The target is an alpha/beta hydrolase from Lactobacillaceae.

Target sequence: MNKNQRPVLYVHGFRGGDYTTEKMVKSGLNYTGKTEFLKALINWRGRITYEGTWTQDEHPIIQVVFQNKWVGENQIAHWLTRLIFDLRNKYQFTEYDAIGHSLGAVSLVIANLFEKHHAYLPKMNHLVLIAGPFNGILGLNDLPNINRFTSSGKPAFMSPTYFRIYMNRNNISTSLSVLNIYGNVGDYSNSDKYVSVTSAKSISYILAARVKEFIDFPVDGSKAEHSLLHNDSDILQKINLFIYAPHASDFS

Starting design, a 66-residue minibinder: GSPFKSDEDFDEYYSKTFDKEFEFTEELLELRKAEFLKTAEAGEVTDKEYKAFMDFYDKKKKAFNS

Predicted complex (target, then binder):
């Protein structure tokens, strides 16, 4: 008989580390009245080691750290899926929540596409996407840098990664609840300085009509900058309410 | 328990099922072109955007054939 825990994974992005998600993890610990969490260290070859504690409450907190700073979203998604597989072998859970920053957000959506292929893998329940470059990063697209929405909400150009998510959209979990957070610093770029509003918001075209719940949460001002957004106290409260606050089903 | 014998068994399953689908390939380029052309046929791209995509496509197609 499966134990009824729903762990929460915190996933940093490209060239990040434990420092990237540290404030988010601390805020989750404070919100749930805990001091202990599990750190999952994934080395440069994808081998997993653990530090800390899988707690016995409803929401064990897992901070995911990729020691290889040069991996892309596809490799990160593979390693995330292996991590969930490894945790499932150790702990009896059928659902989990995840919070991803930047490339970590993209990788979590890709991981969700795979989960539909195997019943043994636990399913994402609540997913927070922060500053995800779903349709490219400023200056790093393989097309001319045009991040325009058509009248239907479809991006005028689809990056290779965006297109692959789009092509596989029927694999996205219909029971998923999504909070999509993105920033505009208020300069000429309409971006968080690295990821445009249109790139981060573009995932809505794929997910919003398919998932159980999809919430866009735009953030403006200097606090919306790519490396600051996920550390802002108001944003941390929004995340913690979305993940940890009681849901109507929790009172059954 | 686990339906897989080892981490290597899981990695093989993942790779066969999913991993290589996300490599940039000539097939992916053709599918992206087909989707772009549907958007263009719906009247939802400008002439400038159409030219930009076709120039990009021609360059990438040439690179695969080199």

Every structure here is computed, and each gain or loss in binding is a structure prediction model's judgment of that variant's interface, not a laboratory measurement.

Should I prioritize Y13R when choosing which binders to make from the starting design, which is the current lead? No, deprioritize it; predicted binding falls by a large margin. Y13 sits on the binder's first helix, where its ring packs against the target's F114 and H118 and its side chain hydrogen-bonds to the backbone of H117. With arginine there, the model can't place the binder with confidence, so there are no new contacts to compare. A likely reason is that a charged, flexible chain is a poor substitute for an aromatic ring beside F114. The lead stays as it is.

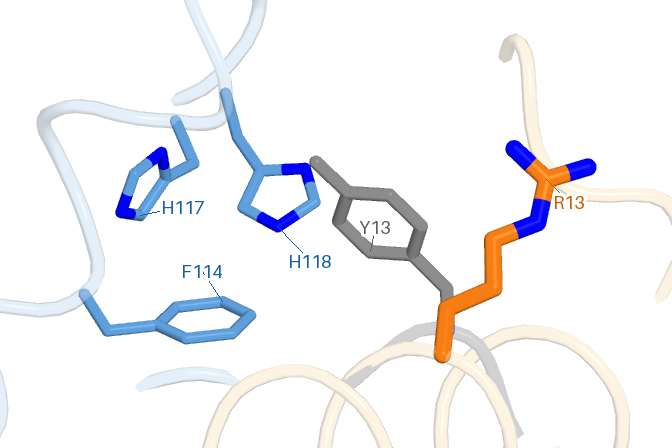
Close-up of Y13R, with the old side chain in gray, the new one in orange and the target's F114, H117 and H118 in blue. These views use one predicted model apiece and draw its polar contacts as dashes; the description keeps to bonds found in a majority of the models.

True or false: the variant carrying both F18L and V45M would outperform the current lead in binding the target. False, it is predicted to underperform, and badly. F18, on the first helix, fills a greasy patch made by the target's I110, L113 and F114. V45, in a loop, makes only slight contact with R148. The model finds no placement it trusts for the double variant. Leucine is still hydrophobic but lacks the flat ring, which may matter among these neighbors. Because the two edits come together, neither can be blamed alone. The lead is unchanged.

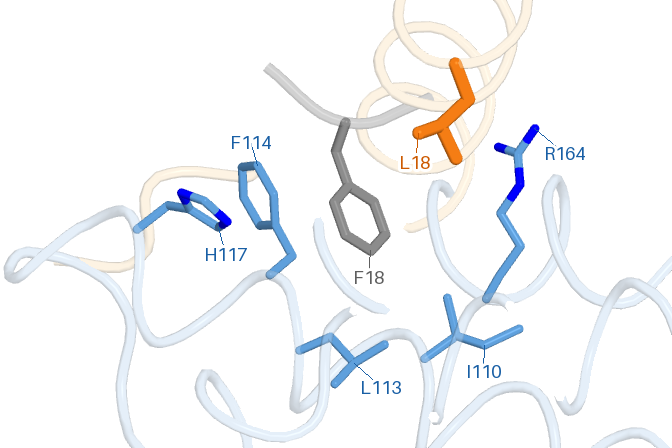
Close-up of F18L, laid onto the earlier design's pose, with the target's I110, L113, F114, H117 and R164.

Does F18Q undermine what the current lead already does well against the target? Yes, it undermines it; the predicted binding is plainly weaker. This candidate isolates position 18. Phenylalanine touches I110, L113 and F114, while glutamine keeps only F114. Elsewhere, the binder's D7 picks up a salt bridge with the target's R82, but Y13 loses its hydrogen bond to the H117 backbone and F36 loses its packing on F157. The probable cause is polarity: glutamine's amide gains little from a hydrophobic patch. The lead stays.

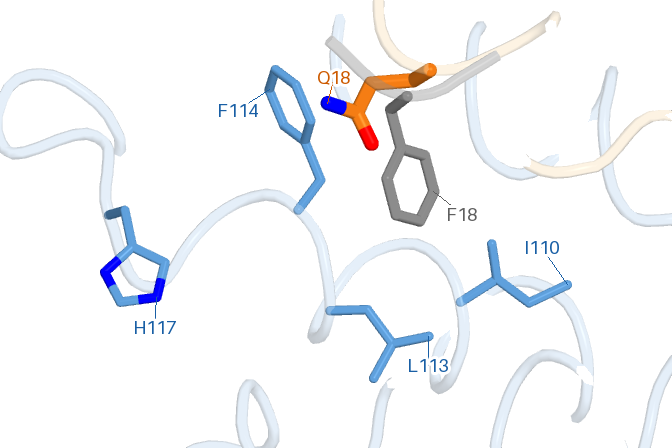
Close-up of F18Q, with the target's I110, L113, F114 and H117.

Will the target be bound less tightly after E44A? Yes, less tightly, and the predicted drop is large. E44 lies in the loop before the binder's third helix. Its side chain hydrogen-bonds to T150 and S152 and packs on T150, while its own backbone bonds to R148. The model has no reliable placement for the alanine variant. Alanine's short, nonpolar side chain can't hydrogen-bond to those hydroxyl-bearing residues, which probably explains the loss. The lead keeps its glutamate.

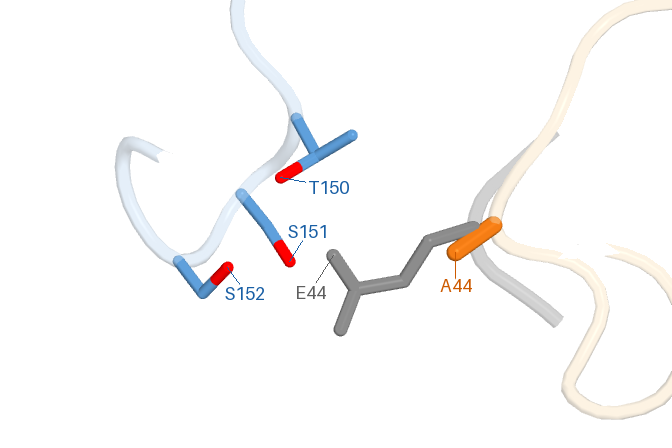
Close-up of E44A, laid onto the earlier design's pose, with the target's T150, S151 and S152.

What is the expected affinity change for the variant with F18V and E44T? A decrease, and a large one. The pair revisits two positions at once: the ring resting on I110, L113 and F114, and the loop glutamate facing T150 and S152. Once more the predicted complex is too uncertain to read contacts from. Valine is smaller than phenylalanine and has no ring, and threonine is shorter than glutamate and uncharged, so both sites may be underfilled. How much each edit contributes can't be told. Neither is carried forward.

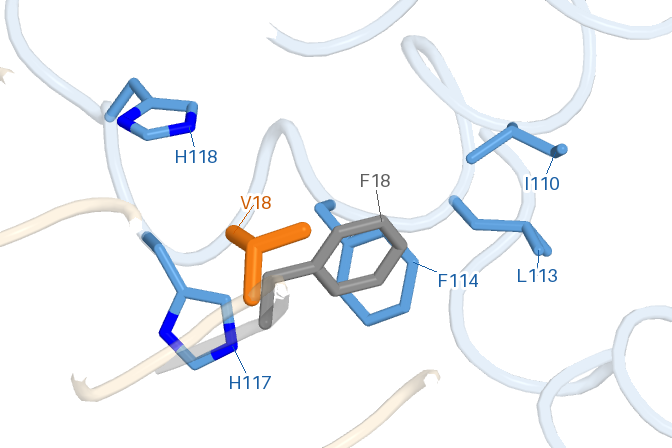
Close-up of F18V, with the target's I110, L113, F114, H117 and H118.

Should I prioritize F22Q when choosing which binders to make? No, deprioritize it; predicted binding falls clearly. F22 is near the end of the first helix, packed on the target's N74, I110 and R164, with a backbone hydrogen bond to N74. Glutamine still packs on N74 and R164 but loses I110 and that backbone bond. Contacts also vanish at a distance, including S2 on F85 and F4 on H118. The likely reason is that a polar side chain is a weaker partner for I110 than an aromatic one. The lead holds on to F22.

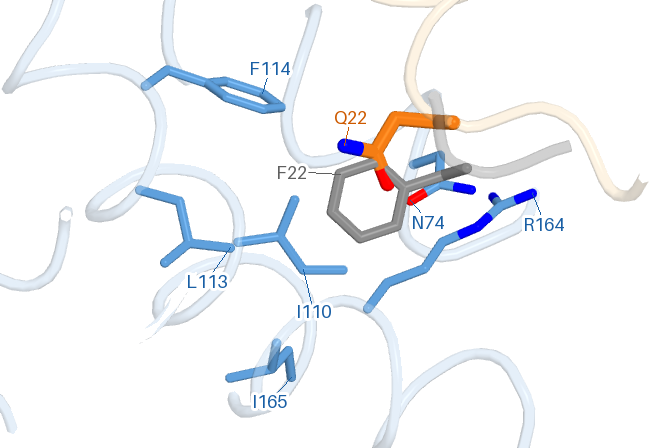
Close-up of F22Q, with the target's N74, I110, L113, F114, R164 and I165.

True or false: the variant with F4D and R32F would outperform the current lead in binding the target. False, it is predicted to underperform by a wide margin. F4, in the loop leading into the first helix, packs on the target's F85 and H118. R32, on the second helix, forms a salt bridge with D142, hydrogen-bonds to the M158 backbone and packs on P160 and F163. The edits put a charge where there was a ring, and a ring where there was a charge. Phenylalanine can't replace arginine's polar bonds, and aspartate is a poor match for F85, so either could be at fault. No dependable pose emerges to show which. Both edits are dropped.

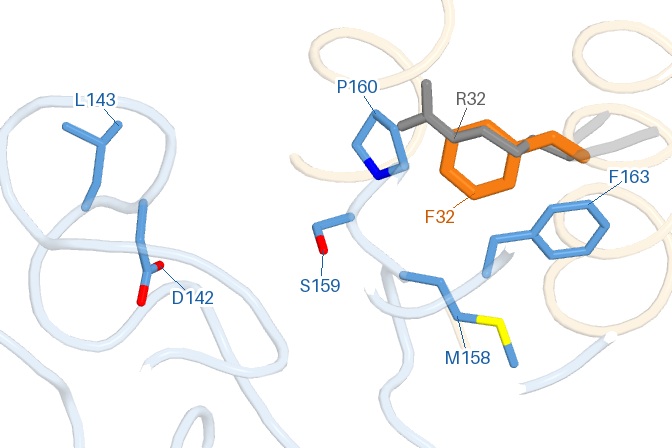
Close-up of R32F, with the target's D142, L143, M158, S159, P160 and F163.

Does E35L undermine what the current lead already does well against the target? Yes, it undermines it, with a large predicted loss. E35 is on the second helix, where it pairs with the target's K154 through a salt bridge and packs on M158, F163 and Y166. The model doesn't commit to a placement for the leucine variant. Leucine could suit the greasy neighbors, but it carries no charge to pair with the lysine, and that is the likeliest problem. The lead keeps E35.

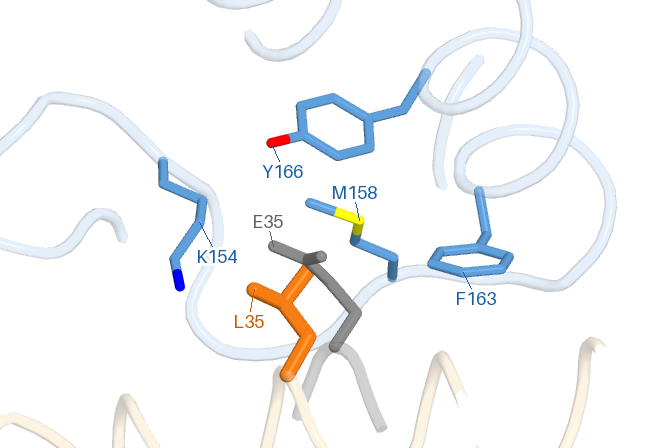
Close-up of E35L, with the target's K154, M158, F163 and Y166.

Will the target be bound less tightly after L28A and E35Y together? Yes, less tightly, and by a large predicted margin. L28 sits near the start of the second helix, packed on F163 and R164; E35 lies further along it, paired with K154. Alanine shrinks the first contact, and tyrosine removes the negative charge from the second. Either change could plausibly hurt, and without a trustworthy pose the two can't be separated. The lead is unchanged.

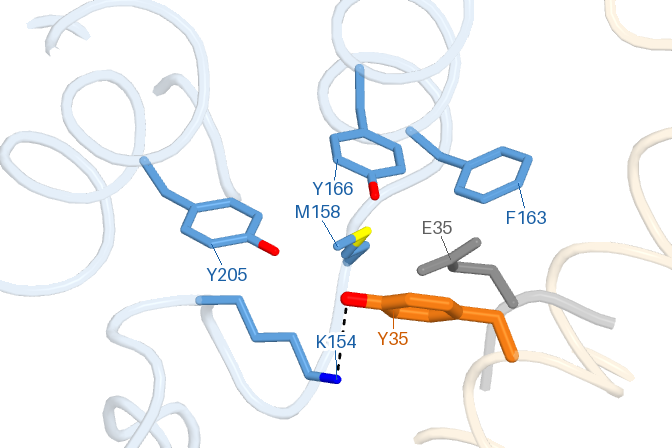
Close-up of E35Y, with the target's K154, M158, F163, Y166 and Y205.

What is the expected affinity change for the E35Q variant? A large decrease. This is the gentlest test of position 35, because glutamine is nearly the same size as glutamate and still polar; what it lacks is the charge. The lead's salt bridge with K154 therefore can't form, and the model again gives no confident placement. Leucine, tyrosine and glutamine share that missing charge, which makes it the best available inference for all three, though tyrosine was tried only alongside another edit. E35 remains in the lead.

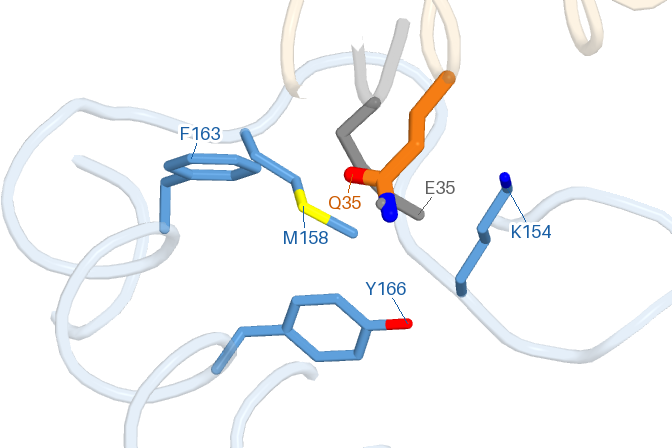
Close-up of E35Q, with the target's K154, M158, F163 and Y166.

Should I prioritize the variant with F24L and L28E when choosing which binders to make? No, deprioritize it; predicted binding falls steeply. F24 is in the loop between the first two helices and packs on the target's P160. L28 packs on F163 and R164. The edits trade a ring for a smaller aliphatic chain and a greasy chain for a negative one. Glutamate near R164 has a charge that could in principle help, so the contacts don't explain the size of the drop, and the binding pose is too uncertain to add any. Neither edit is kept.

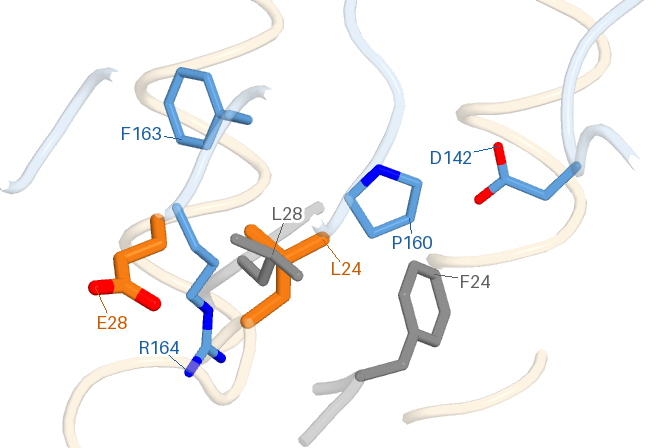
Close-up of F24L and L28E, laid onto the earlier design's pose, with the target's D142, P160, F163 and R164.

True or false: the variant with F24M and E44D would outperform the current lead in binding the target. False, it is predicted to underperform, plainly though not drastically. M24 still packs on P160. D44 keeps its backbone bond to R148 and its packing on T150, and it now hydrogen-bonds to S151, but the side-chain bonds to T150 and S152 are gone. Further off, F22 loses I110. Aspartate has glutamate's charge on a shorter chain, so reduced reach may be part of the story, but the loss can't be assigned to one edit. The lead stays.

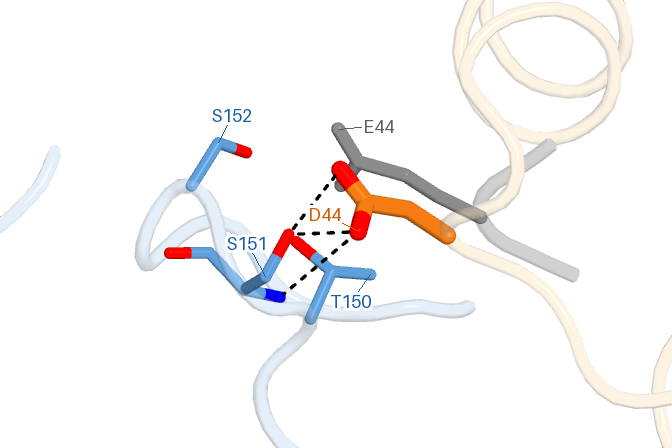
Close-up of E44D, with the target's T150, S151 and S152.

Does R32Q undermine what the current lead already does well against the target? No, it builds on it; predicted binding improves. The outcome is surprising on contacts alone. Glutamine keeps the hydrogen bond to the M158 backbone and the packing on F163, but gives up arginine's salt bridge with D142 and its contact with P160. Elsewhere, D7 now packs on R82, F22 on I165 and E44 on S151, while E49 loses F157 and F56 loses D142 and L143. With gains and losses this mixed, the contacts don't settle why it helps. R32Q is carried forward, and this variant becomes the current lead.

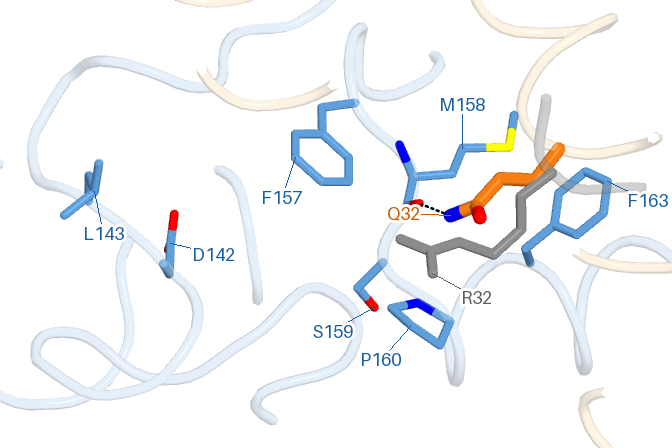
Close-up of R32Q, with the target's D142, L143, F157, M158, S159, P160 and F163.

Will the target be bound less tightly after F10M? Yes, less tightly, with a large predicted loss. F10 is on the first helix, and in the current lead its ring touches T81, R82, F85 and F114. Methionine holds on to F85 alone. Some contacts appear nearby, such as a hydrogen bond from the binder's Y14 to the target's Y120, but D7 loses R82 and D11 loses its hydrogen bond to H78. Methionine is hydrophobic but not aromatic, so losing the ring is the likely cause. The lead keeps F10.

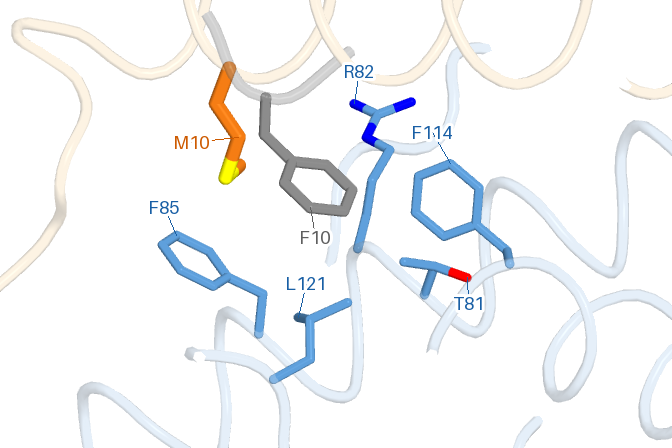
Close-up of F10M, with the target's T81, R82, F85, F114 and L121.

What is the expected affinity change for the F24Y variant? An increase. In the current lead, F24 packs on P160 and R164, and tyrosine packs on the same two residues. The edit keeps the ring and adds a hydroxyl, which may be welcome at a spot with a charged neighbor, but no new contact is recorded to prove it. The contacts alone leave the gain unexplained. F24Y joins R32Q in the current lead.

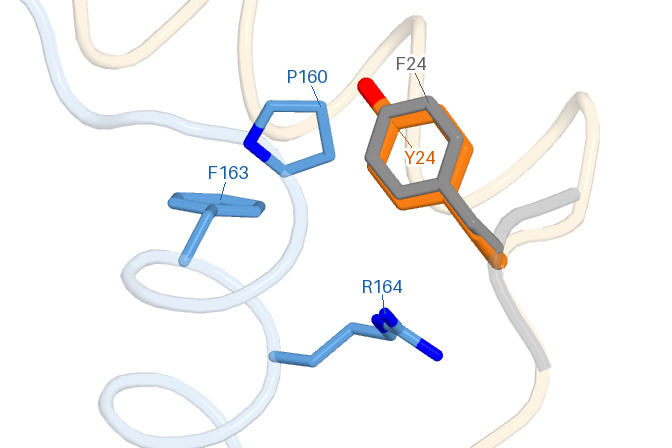
Close-up of F24Y, with the target's P160, F163 and R164.

Should I prioritize L31E when choosing which binders to make? No particular reason; predicted binding is about unchanged. L31 is on the second helix and packs on the target's F163, and glutamate packs there too. A greasy chain gives way to a charged one without visible cost, which suggests that this position isn't demanding. With no gain to justify it, the edit isn't carried forward.

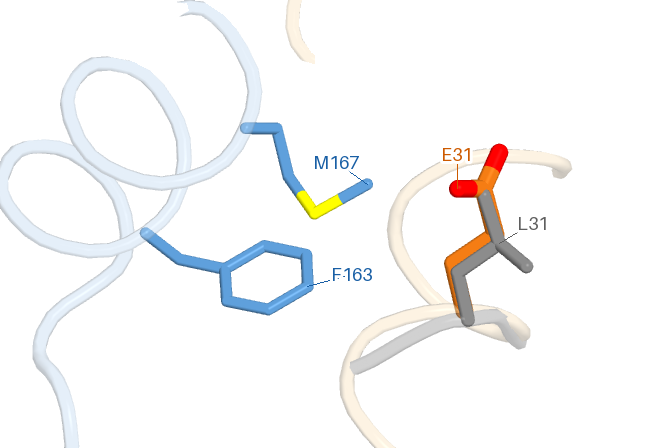
Close-up of L31E, with the target's F163 and M167.

True or false: the E44R variant would outperform the current lead in binding the target. False, it is predicted to underperform heavily. In the lead, E44 packs on T150 and S151, hydrogen-bonds to S151 and bonds to R148 through its backbone. Arginine retains only the backbone bond. Away from the site, T39 loses K154 and A52 loses F157. The likely reason is that the side chain's hold on T150 and S151 matters, and the backbone bond can't make up for it. The lead keeps E44.

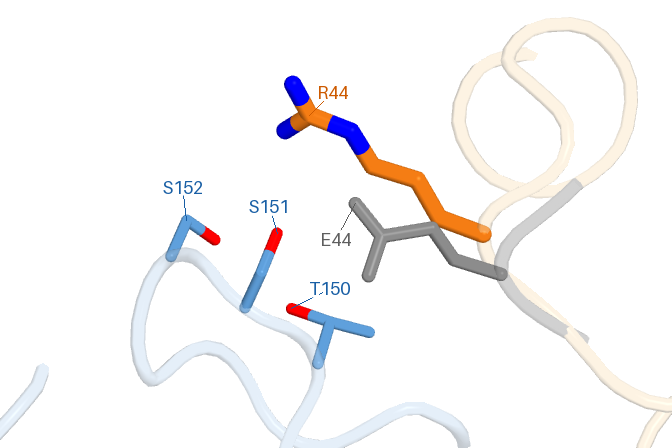
Close-up of E44R, with the target's T150, S151 and S152.

Does the pair L28D and E49L undermine what the current lead already does well against the target? No, it builds on it; predicted binding improves. L28 packs on F163, R164 and M167; aspartate keeps the first two and adds a salt bridge with R164. E49, on the third helix, has a salt bridge with R148; leucine exchanges it for packing on I146 and F157. Opposite charges at one site and matched greasy surfaces at the other are both sensible reasons for a gain, but the edits aren't tested apart. Both are carried forward.

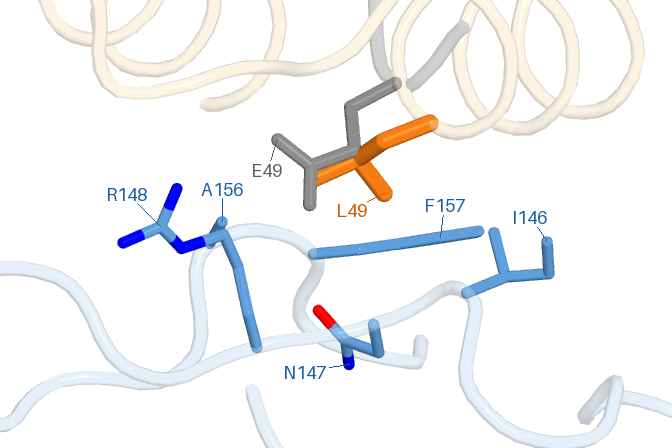
Close-up of E49L, with the target's I146, N147, R148, A156 and F157.

That last variant is the overall best. It carries R32Q, F24Y, L28D and E49L, and is predicted to bind far better than the starting design, with a confidently modelled interface.

Final design: GSPFKSDEDFDEYYSKTFDKEFEYTEEDLELQKAEFLKTAEAGEVTDKLYKAFMDFYDKKKKAFNS

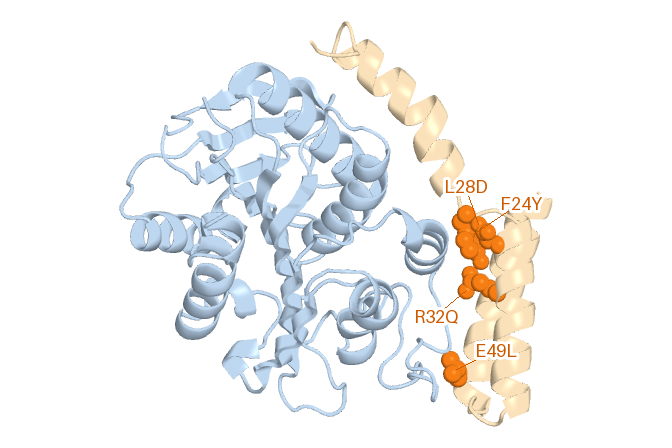
The whole final complex, with the target in pale blue, the binder in pale orange and the side chains that differ from the start as orange spheres.

What does this target want from a binder? The predictions favor a first helix with aromatic side chains at 10, 13, 18 and 22, facing a surface that includes F85, I110, L113 and F114. Methionine at 10, arginine at 13 and glutamine at 18 or 22 are all predicted to weaken binding; smaller aliphatic chains at 18 also fare badly, though only in company with other edits.

On the second helix, keep a negative charge at 35 to meet K154. At 32, glutamine is favored over arginine, for reasons the contacts don't reveal. Position 31 tolerates either leucine or glutamate. At 28, aspartate appears in the best design and pairs with R164, but glutamate fails alongside F24L, so a negative charge there is promising rather than proven.

In the loops, the predictions favor tyrosine at 24 and glutamate at 44, which reaches the T150 and S151 region. Avoid alanine or arginine at 44; aspartate and threonine look doubtful, but were tried only in pairs. On the third helix, leucine at 49 suits I146 and F157, with its share of the credit still open. Overall, the predictions favor aromatic rings on the greasy patch, negative charge opposite K154, and caution about any edit known only from a pair.